# Shaping a minibinder against a histidine kinase

The target is a histidine kinase from Alphaproteobacteria, and the sequence used here may be just one domain of it. Its binding site spans helices, strands and nearby loops, where charged side chains lie among hydrophobic ones.

Target sequence: MKLLTVKELQARIAEVEGAKASAALKAQHAEDEEKRALLERLTKPSGLSDDEVMEKASIIINRAVENGQMSVQVFRFPHSLCSDNGRAINQAEAGWEATLTGIPREIYDFWKRQLQPRGYHIRYETINYPGGMPGDVGIILSWG

The binder has 64 residues and meets the target through two helices and flanking loops.

Starting binder: QPFFFSKKARRRARRALRRLLRLEKRLEERGGEDDDEDEKAEKSDLLMIVLFNAGALYFSSSSQ

Modelled complex:
Amino acid sequence: MKLLTVKELQARIAEVEGAKASAALKAQHAEDEEKRALLERLTKPSGLSDDEVMEKASIIINRAVENGQMSVQVFRFPHSLCSDNGRAINQAEAGWEATLTGIPREIYDFWKRQLQPRGYHIRYETINYPGGMPGDVGIILSWG
Amino acid sequence: QPFFFSKKARRRARRALRRLLRLEKRLEERGGEDDDEDEKAEKSDLLMIVLFNAGALYFSSSSQ
């Protein structure tokens, strides 16, 4: 069994660290691409039927009820999906519903068709402030 | 600070997003008509995973 010299071990360590750095850069780039792809996908219709959405919504609501909750956050999206970049939502202005686009708009319309008649309430609210500026919007469904 | 999502949830959401995008591209190339029920069910399941786990994809790196 051969024992490596200290110089040989140091060379191996340098190779391992270089490979780790390269892998980390690739992982970060892939993550950025996935975020971009997700955002683009959120601008388009889901293609889901009301029945498909209702089935999944029922599971989420029932689980929250079993945990003693009176509300649940069902979605989070960046303010860029609002036509006014989230201003009306952040300021709680009447008419904020008209600023919704993409999937956030589709969720609102589904609620109005299916959940509002069943007594559920919905709210959209700014949930973080990166750099002191309004960031993401949360969609909260409530029944209490 | 944003609450940390589990690494399992993030990996699952990433896989689902990638599969969803591939499936939708394939269906778009076929014109989208006559999709079988298994493909529609897979698309629906993947999309729901992506939508309900979007926070794990989006916000693990949204803190500044």

All structures and binding outcomes here come from computation, not experiment. Each step mutates the parent, the best design so far, and is compared with it. Mutations are always in the binder, and target residues are identified as such.

## 1. S62->Q

S62, in the binder's tail, only grazes target P130. What does a longer polar side chain do here?

Predicted binding is unchanged, and the parent stays. Q62 finds no lasting partner, so this position probably lies beyond the useful interface.

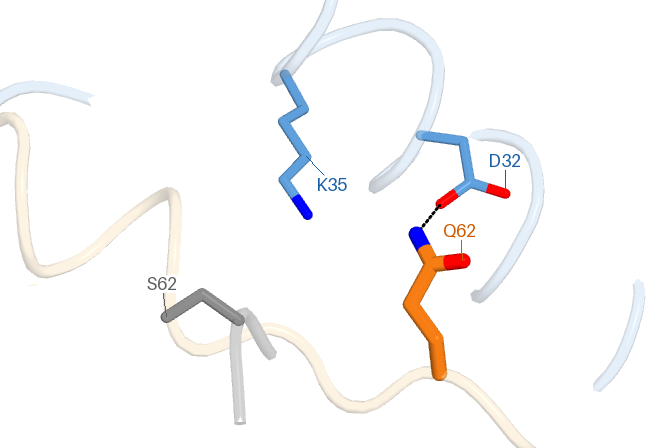
S62->Q near target D32 and K35, with the old binder overlaid on the new pose, the old side chain gray, the new one orange and target residues blue. Dashes in these pictures mark polar contacts in a single prediction; the discussion ignores those that don't recur across predictions.

## 2. L17->W, L51->M, F59->Q

L17 in helix 1 rests on target E34 and L38, L51 in helix 2 on target F75, and F59 in the tail on target R76 and D136. How does the design take these replacements?

Predicted binding is reduced, so they are dropped. W17 additionally reaches target A37 and R41, and M51 reaches target I107, but Q59 loses its hold. The missing ring may outweigh the added contacts, though the three effects cannot be separated.

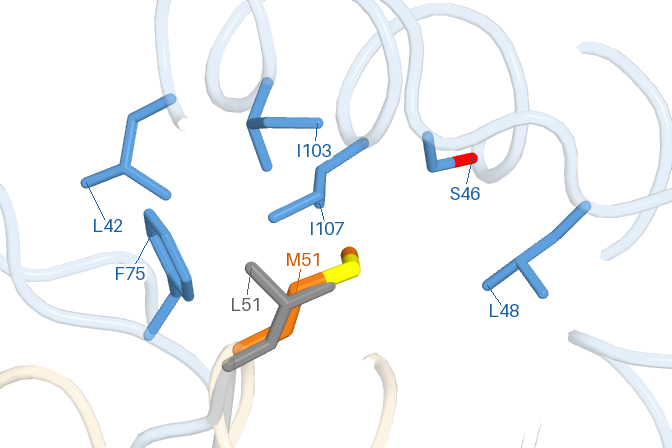
L51->M among target L42, F75, I103 and I107.

## 3. D45->Y, Y58->V

In helix 2, D45 forms a salt bridge with target K56, and Y58 lies against target P78. What follows when both change?

The parent remains, as predicted binding is about the same. Y45 makes no stable contact, while V58 gains a backbone hydrogen bond to target K35, and binder S60 gains one to target D136. Either the old contacts matter little or the new ones compensate.

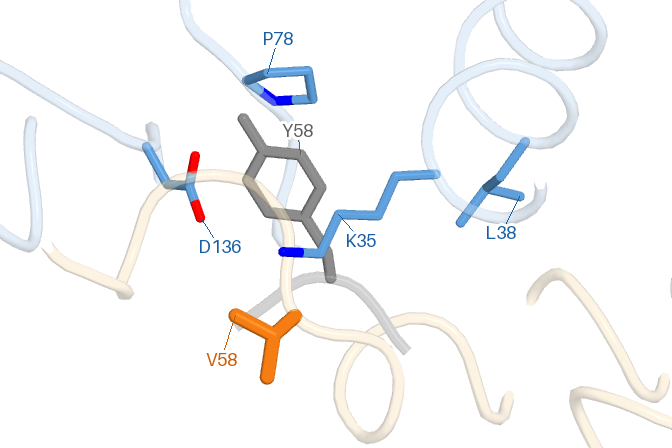
Y58->V with target K35, L38, P78 and D136.

## 4. R18->H, E24->N, L47->F

R18 pairs with target E34, E24 pairs with and leans on target R41, and L47 sits against target S46 and L48. Can a histidine, an amide and a ring take their places?

Predicted binding is greatly reduced, and the variant is discarded. Its pose is too uncertain to assign contacts. Lost charge pairing or crowding at position 47 could be responsible, but both are guesses.

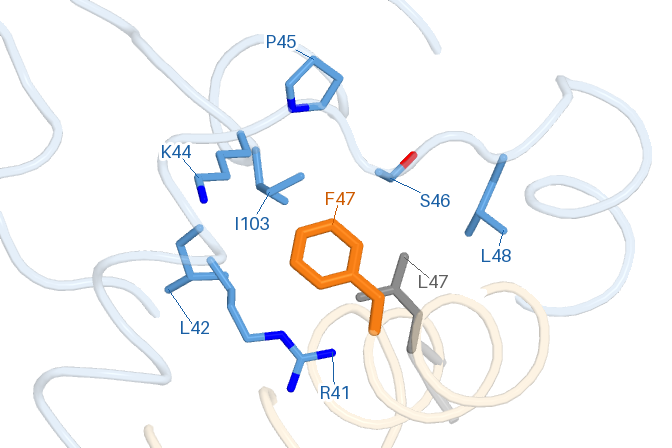
L47->F near target L42, S46, L48 and I103.

## 5. V50->I, L57->N, S61->A

V50 brushes target L38, L57 packs against it, and S61 hydrogen-bonds to target E31 and K35. What comes of changing them together?

The parent is kept because predicted binding is reduced. The pose moves, I50 still only brushes target L38, and N57 and A61 make no persistent contact. An amide is probably a poor partner for leucine, and alanine lacks serine's hydroxyl, so either loss could contribute.

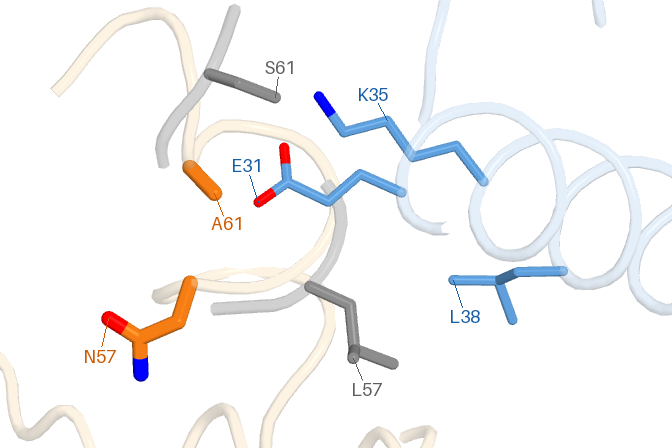
S61->A and L57->N beside target E31, K35 and L38.

## 6. L51->I, F59->Y

L51 touches target F75, and F59 covers target R76 and D136. Does the site distinguish them from close relatives?

Predicted binding holds level, and the parent stands. I51 and Y59 keep the same partners, plausibly because one remains aliphatic and the other aromatic.

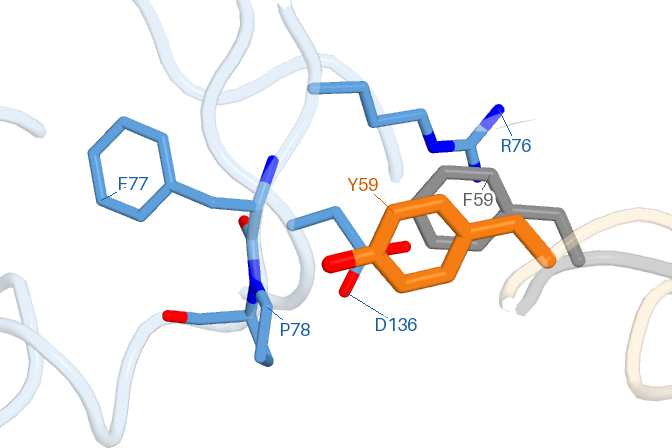
F59->Y with target R76, F77, P78 and D136.

## 7. K43->I, L47->A

K43 just reaches target S46, while L47 rests on target S46 and L48. How do isoleucine and alanine fare here?

With predicted binding essentially unchanged, neither is adopted. I43 has no regular partner, A47 makes only light contact, and binder L51 moves from target F75 to S46. That adjustment may help explain why a small residue is tolerated at 47.

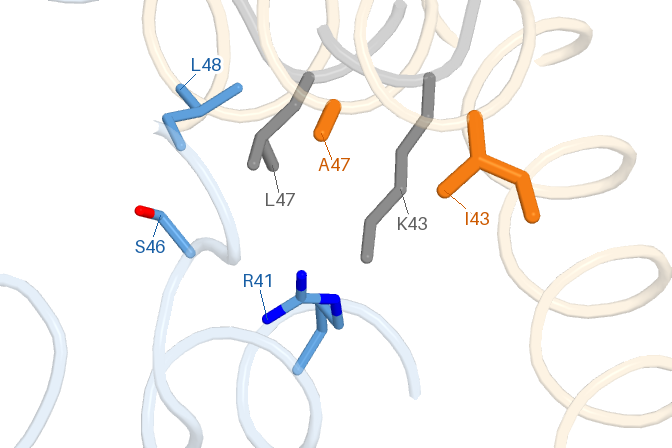
L47->A and K43->I near target R41, S46 and L48.

## 8. F52->Q

The ring of F52 in helix 2 lies on target I60. What happens when it becomes polar?

Predicted binding is unchanged, so F52 stays. Q52 hardly reaches target I60. Since this mutation comes alone, it suggests that the ring contributes little in this parent.

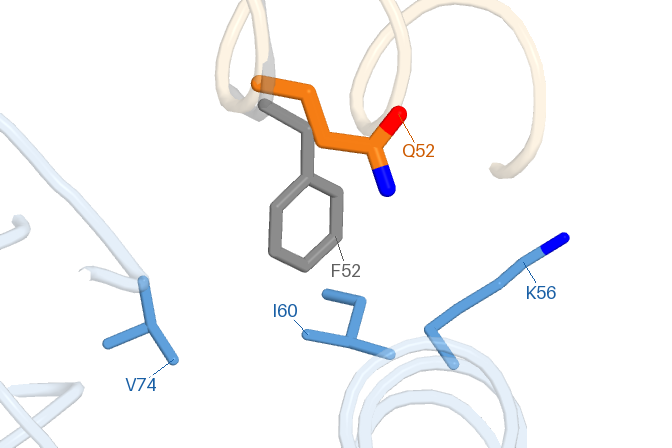
F52->Q with target K56, I60 and V74.

## 9. M48->L, Y58->L

M48 leans on target K56, and Y58 on target P78. What do leucines offer at these positions?

Predicted binding is improved, and this variant becomes the parent. Binder L48 keeps target K56 and adds target L48. L58 turns to target L38 and L39, while binder F59 picks up target F77. Leucine against leucine buries nonpolar surface, a likely source of the gain, though neither mutation is tested alone.

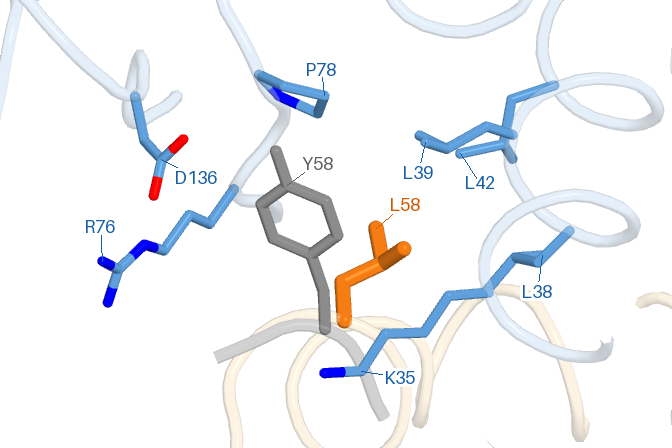
Y58->L with target K35, L38, L39 and P78.

## 10. R14->V, S44->Y

R14 lies along target E34 and forms a salt bridge with it, while S44 hydrogen-bonds to target E52. Can valine and tyrosine stand in?

A large reduction in predicted binding leaves the parent in place. V14 touches target E34 and Y44 touches target L48 and E52, but both polar bonds are gone. Binder L48, A54 and F59 also lose target L48, F75 and F77, respectively. New contacts, including a salt bridge from binder R10 to target E34, apparently cannot make up for this.

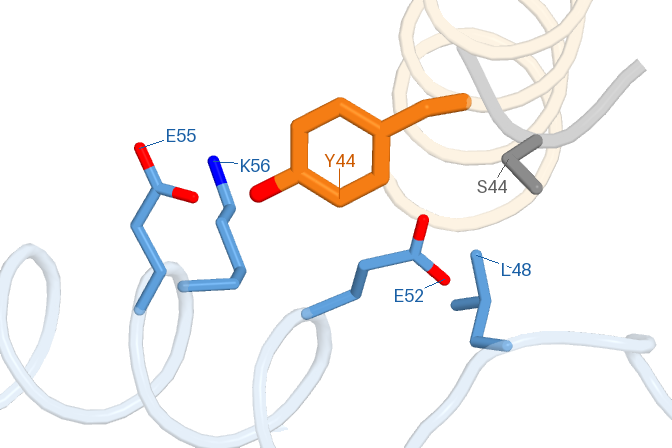
S44->Y near target L48, E52, E55 and K56.

## 11. A9->Q, F59->Y

A9 has no stable target contact, and F59 now lies on target R76, F77 and D136. What do an amide and an added hydroxyl bring?

Predicted binding is about unchanged, and neither is retained. Q9 stays off the target. Y59 gains a hydrogen bond to target D136 but loses F77, perhaps an even trade.

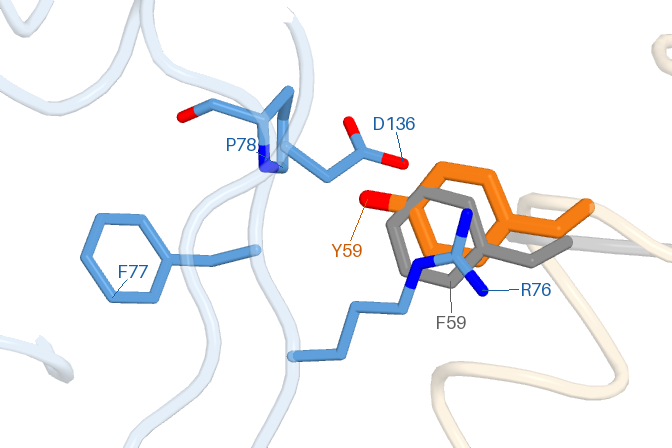
F59->Y beside target R76, F77 and D136.

## 12. L57->I

L57, late in helix 2, packs against target L38. Does the position of a side-chain branch matter?

Here it does: predicted binding is improved, and I57 enters the parent. It keeps target L38 and adds K35. Branching nearer the backbone probably fits this surface better, while preserving the hydrophobic character that asparagine lacked in step 5.

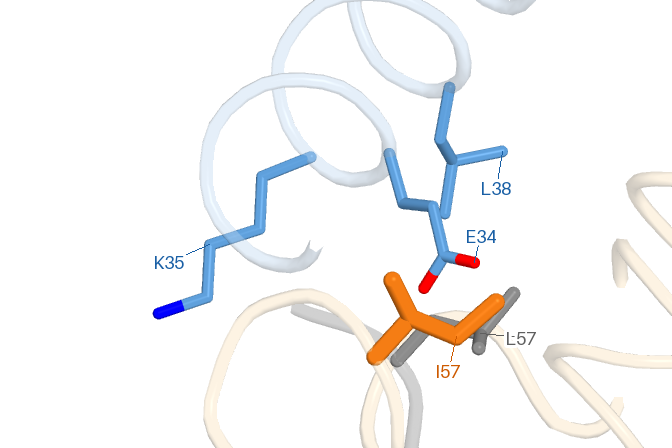
L57->I with target E34, K35 and L38.

## 13. E24->D, L51->F

E24 packs on and pairs with target R41, and L51 now contacts target I103. What is the effect of a shorter acid and a larger hydrophobe?

Predicted binding is reduced, so the parent stays. D24 keeps the salt bridge but loses the packing. F51 adds target L42 and S46, while binder L47 loses target S46. Aspartate may be too short, or the ring may displace its neighbor.

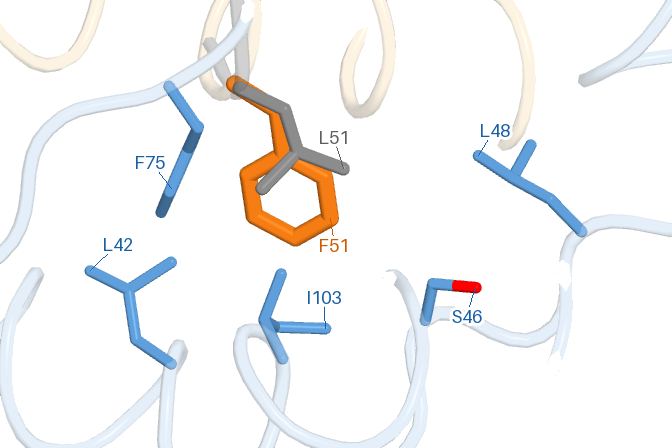
L51->F among target L42, S46, F75 and I103.

## 14. L17->I, L58->A

L17 rests on target E34 and L38, and L58 on target K35, L38 and L39. How does the interface respond to reshaping one and shortening the other?

Predicted binding is sharply reduced, and both are rejected. The pose shifts: I17 keeps only target L38, and A58 has just a backbone hydrogen bond to target K35. Binder I57 loses target L38, and binder R10 its salt bridge to target E31. Thinner packing around target L38 is a plausible cause.

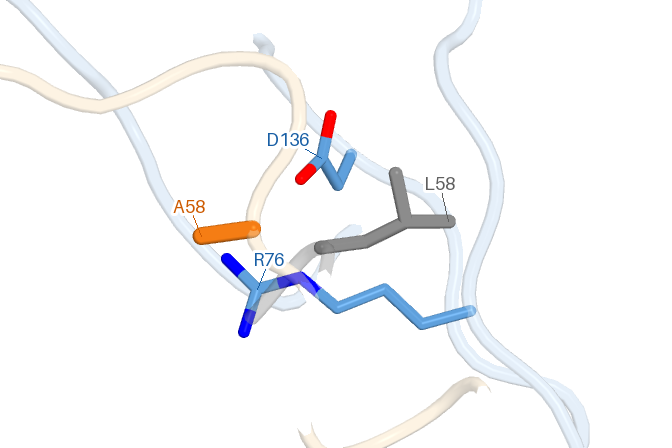
L58->A with target R76 and D136, the old binder overlaid on the new pose.

## 15. L17->T, F59->L

L17 contacts target E34 and L38, while F59 spans target R76, F77 and D136. Will smaller side chains serve?

The parent is retained, with predicted binding greatly reduced. T17 only skims target L38, and L59 keeps just target R76. Both cover less of the target, which may explain the drop, though their shares are unknown.

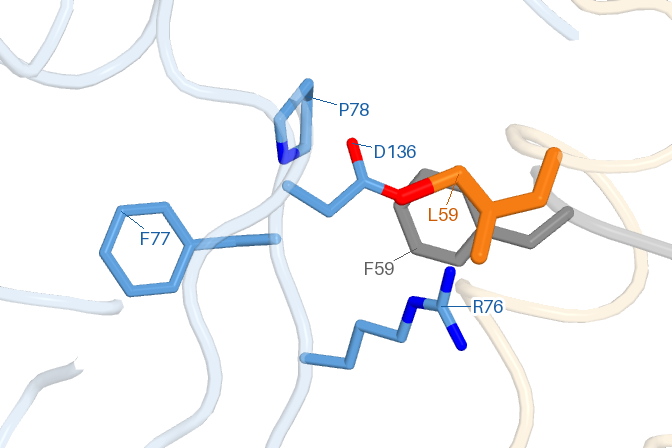
F59->L with target R76, F77, P78 and D136.

## 16. F59->Y, S60->P

F59 lies on target R76, F77 and D136, and neighboring S60 has no consistent partner. What do tyrosine and proline do together?

They improve predicted binding and are carried forward. Y59 again trades target F77 for a hydrogen bond to D136, and P60 makes no stable contact, so contacts alone do not explain the gain. Variants with Y59 were neutral in steps 6 and 11, hinting that proline helps by stiffening the tail, but it is never tested alone.

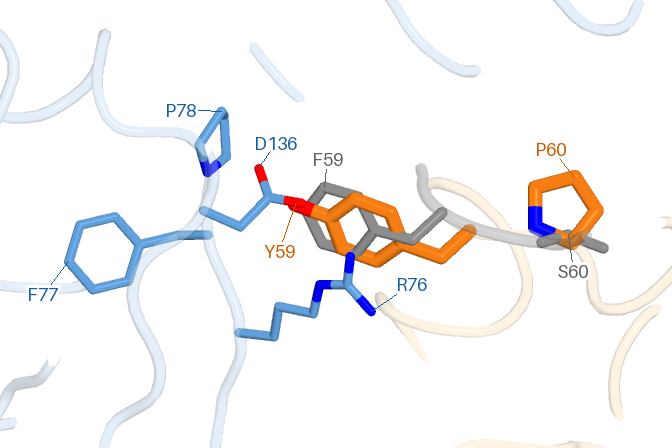
F59->Y and S60->P near target R76, F77, P78 and D136.

## 17. F3->L, L51->I, G55->N

F3, in the N-terminal loop, touches target Q73. L51 touches target I103, and G55 in helix 2 has no lasting contact. What does this combination change?

Predicted binding is improved, giving a new parent. L3 settles on target I60, V72 and V74, and I51 keeps target I103. N55 packs on target F75 and R76 and hydrogen-bonds to the R76 backbone. Binder Q1 forms a backbone hydrogen bond with target Q73, which binder P2 also touches, and binder L48 adds target E52. Fuller engagement of the target's strands probably helps, though no single mutation can be credited.

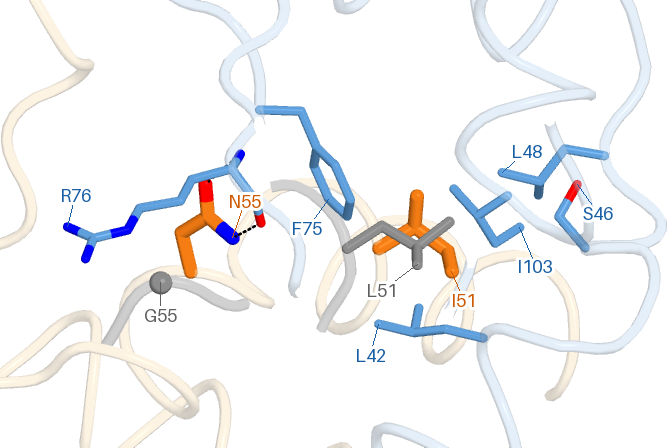
L51->I and G55->N with target L42, F75, R76 and I103.

## What this target wants

The best design comes from step 17 and carries F3->L, M48->L, L51->I, G55->N, L57->I, Y58->L, F59->Y and S60->P. Its modelled interface is confident, and predicted binding is greatly improved over the start.

Final binder: QPLFFSKKARRRARRALRRLLRLEKRLEERGGEDDDEDEKAEKSDLLLIVIFNANAILYPSSSQ

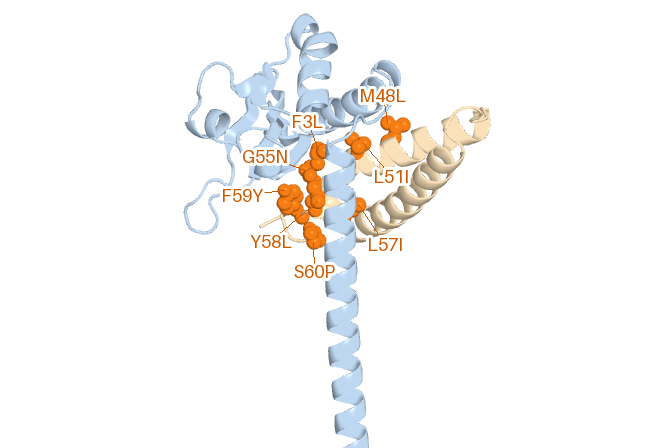
The final complex, with the target pale blue, the binder pale orange and side chains that differ from the start as orange spheres.

The predictions favor aliphatic packing around target L38 and L39, supplied by binder L17, I57 and L58. Isoleucine at 57 is the only gain traced to a single mutation. Binder L48 and I51 extend the packing to target L48 and I103. Along the target's strands, the favored design places leucine at 3 against target V72 and V74, and asparagine at 55 against the target R76 backbone. It keeps an aromatic ring at 59 over target R76 and D136, followed by proline.

Polar partners complete the modelled interface: binder R10, R14 and R18 meet target E31 and E34, binder E24 meets target R41, and binder S44 meets target E52. Positions 52 and 62 tolerate glutamine where tested.

The predictions disfavor variants that replace L17, remove the ring at 59, put asparagine at 57, alanine at 58 or phenylalanine at 51, or alter R14, R18, E24 or S44. Each warning comes from combined mutations, so none isolates a single culprit.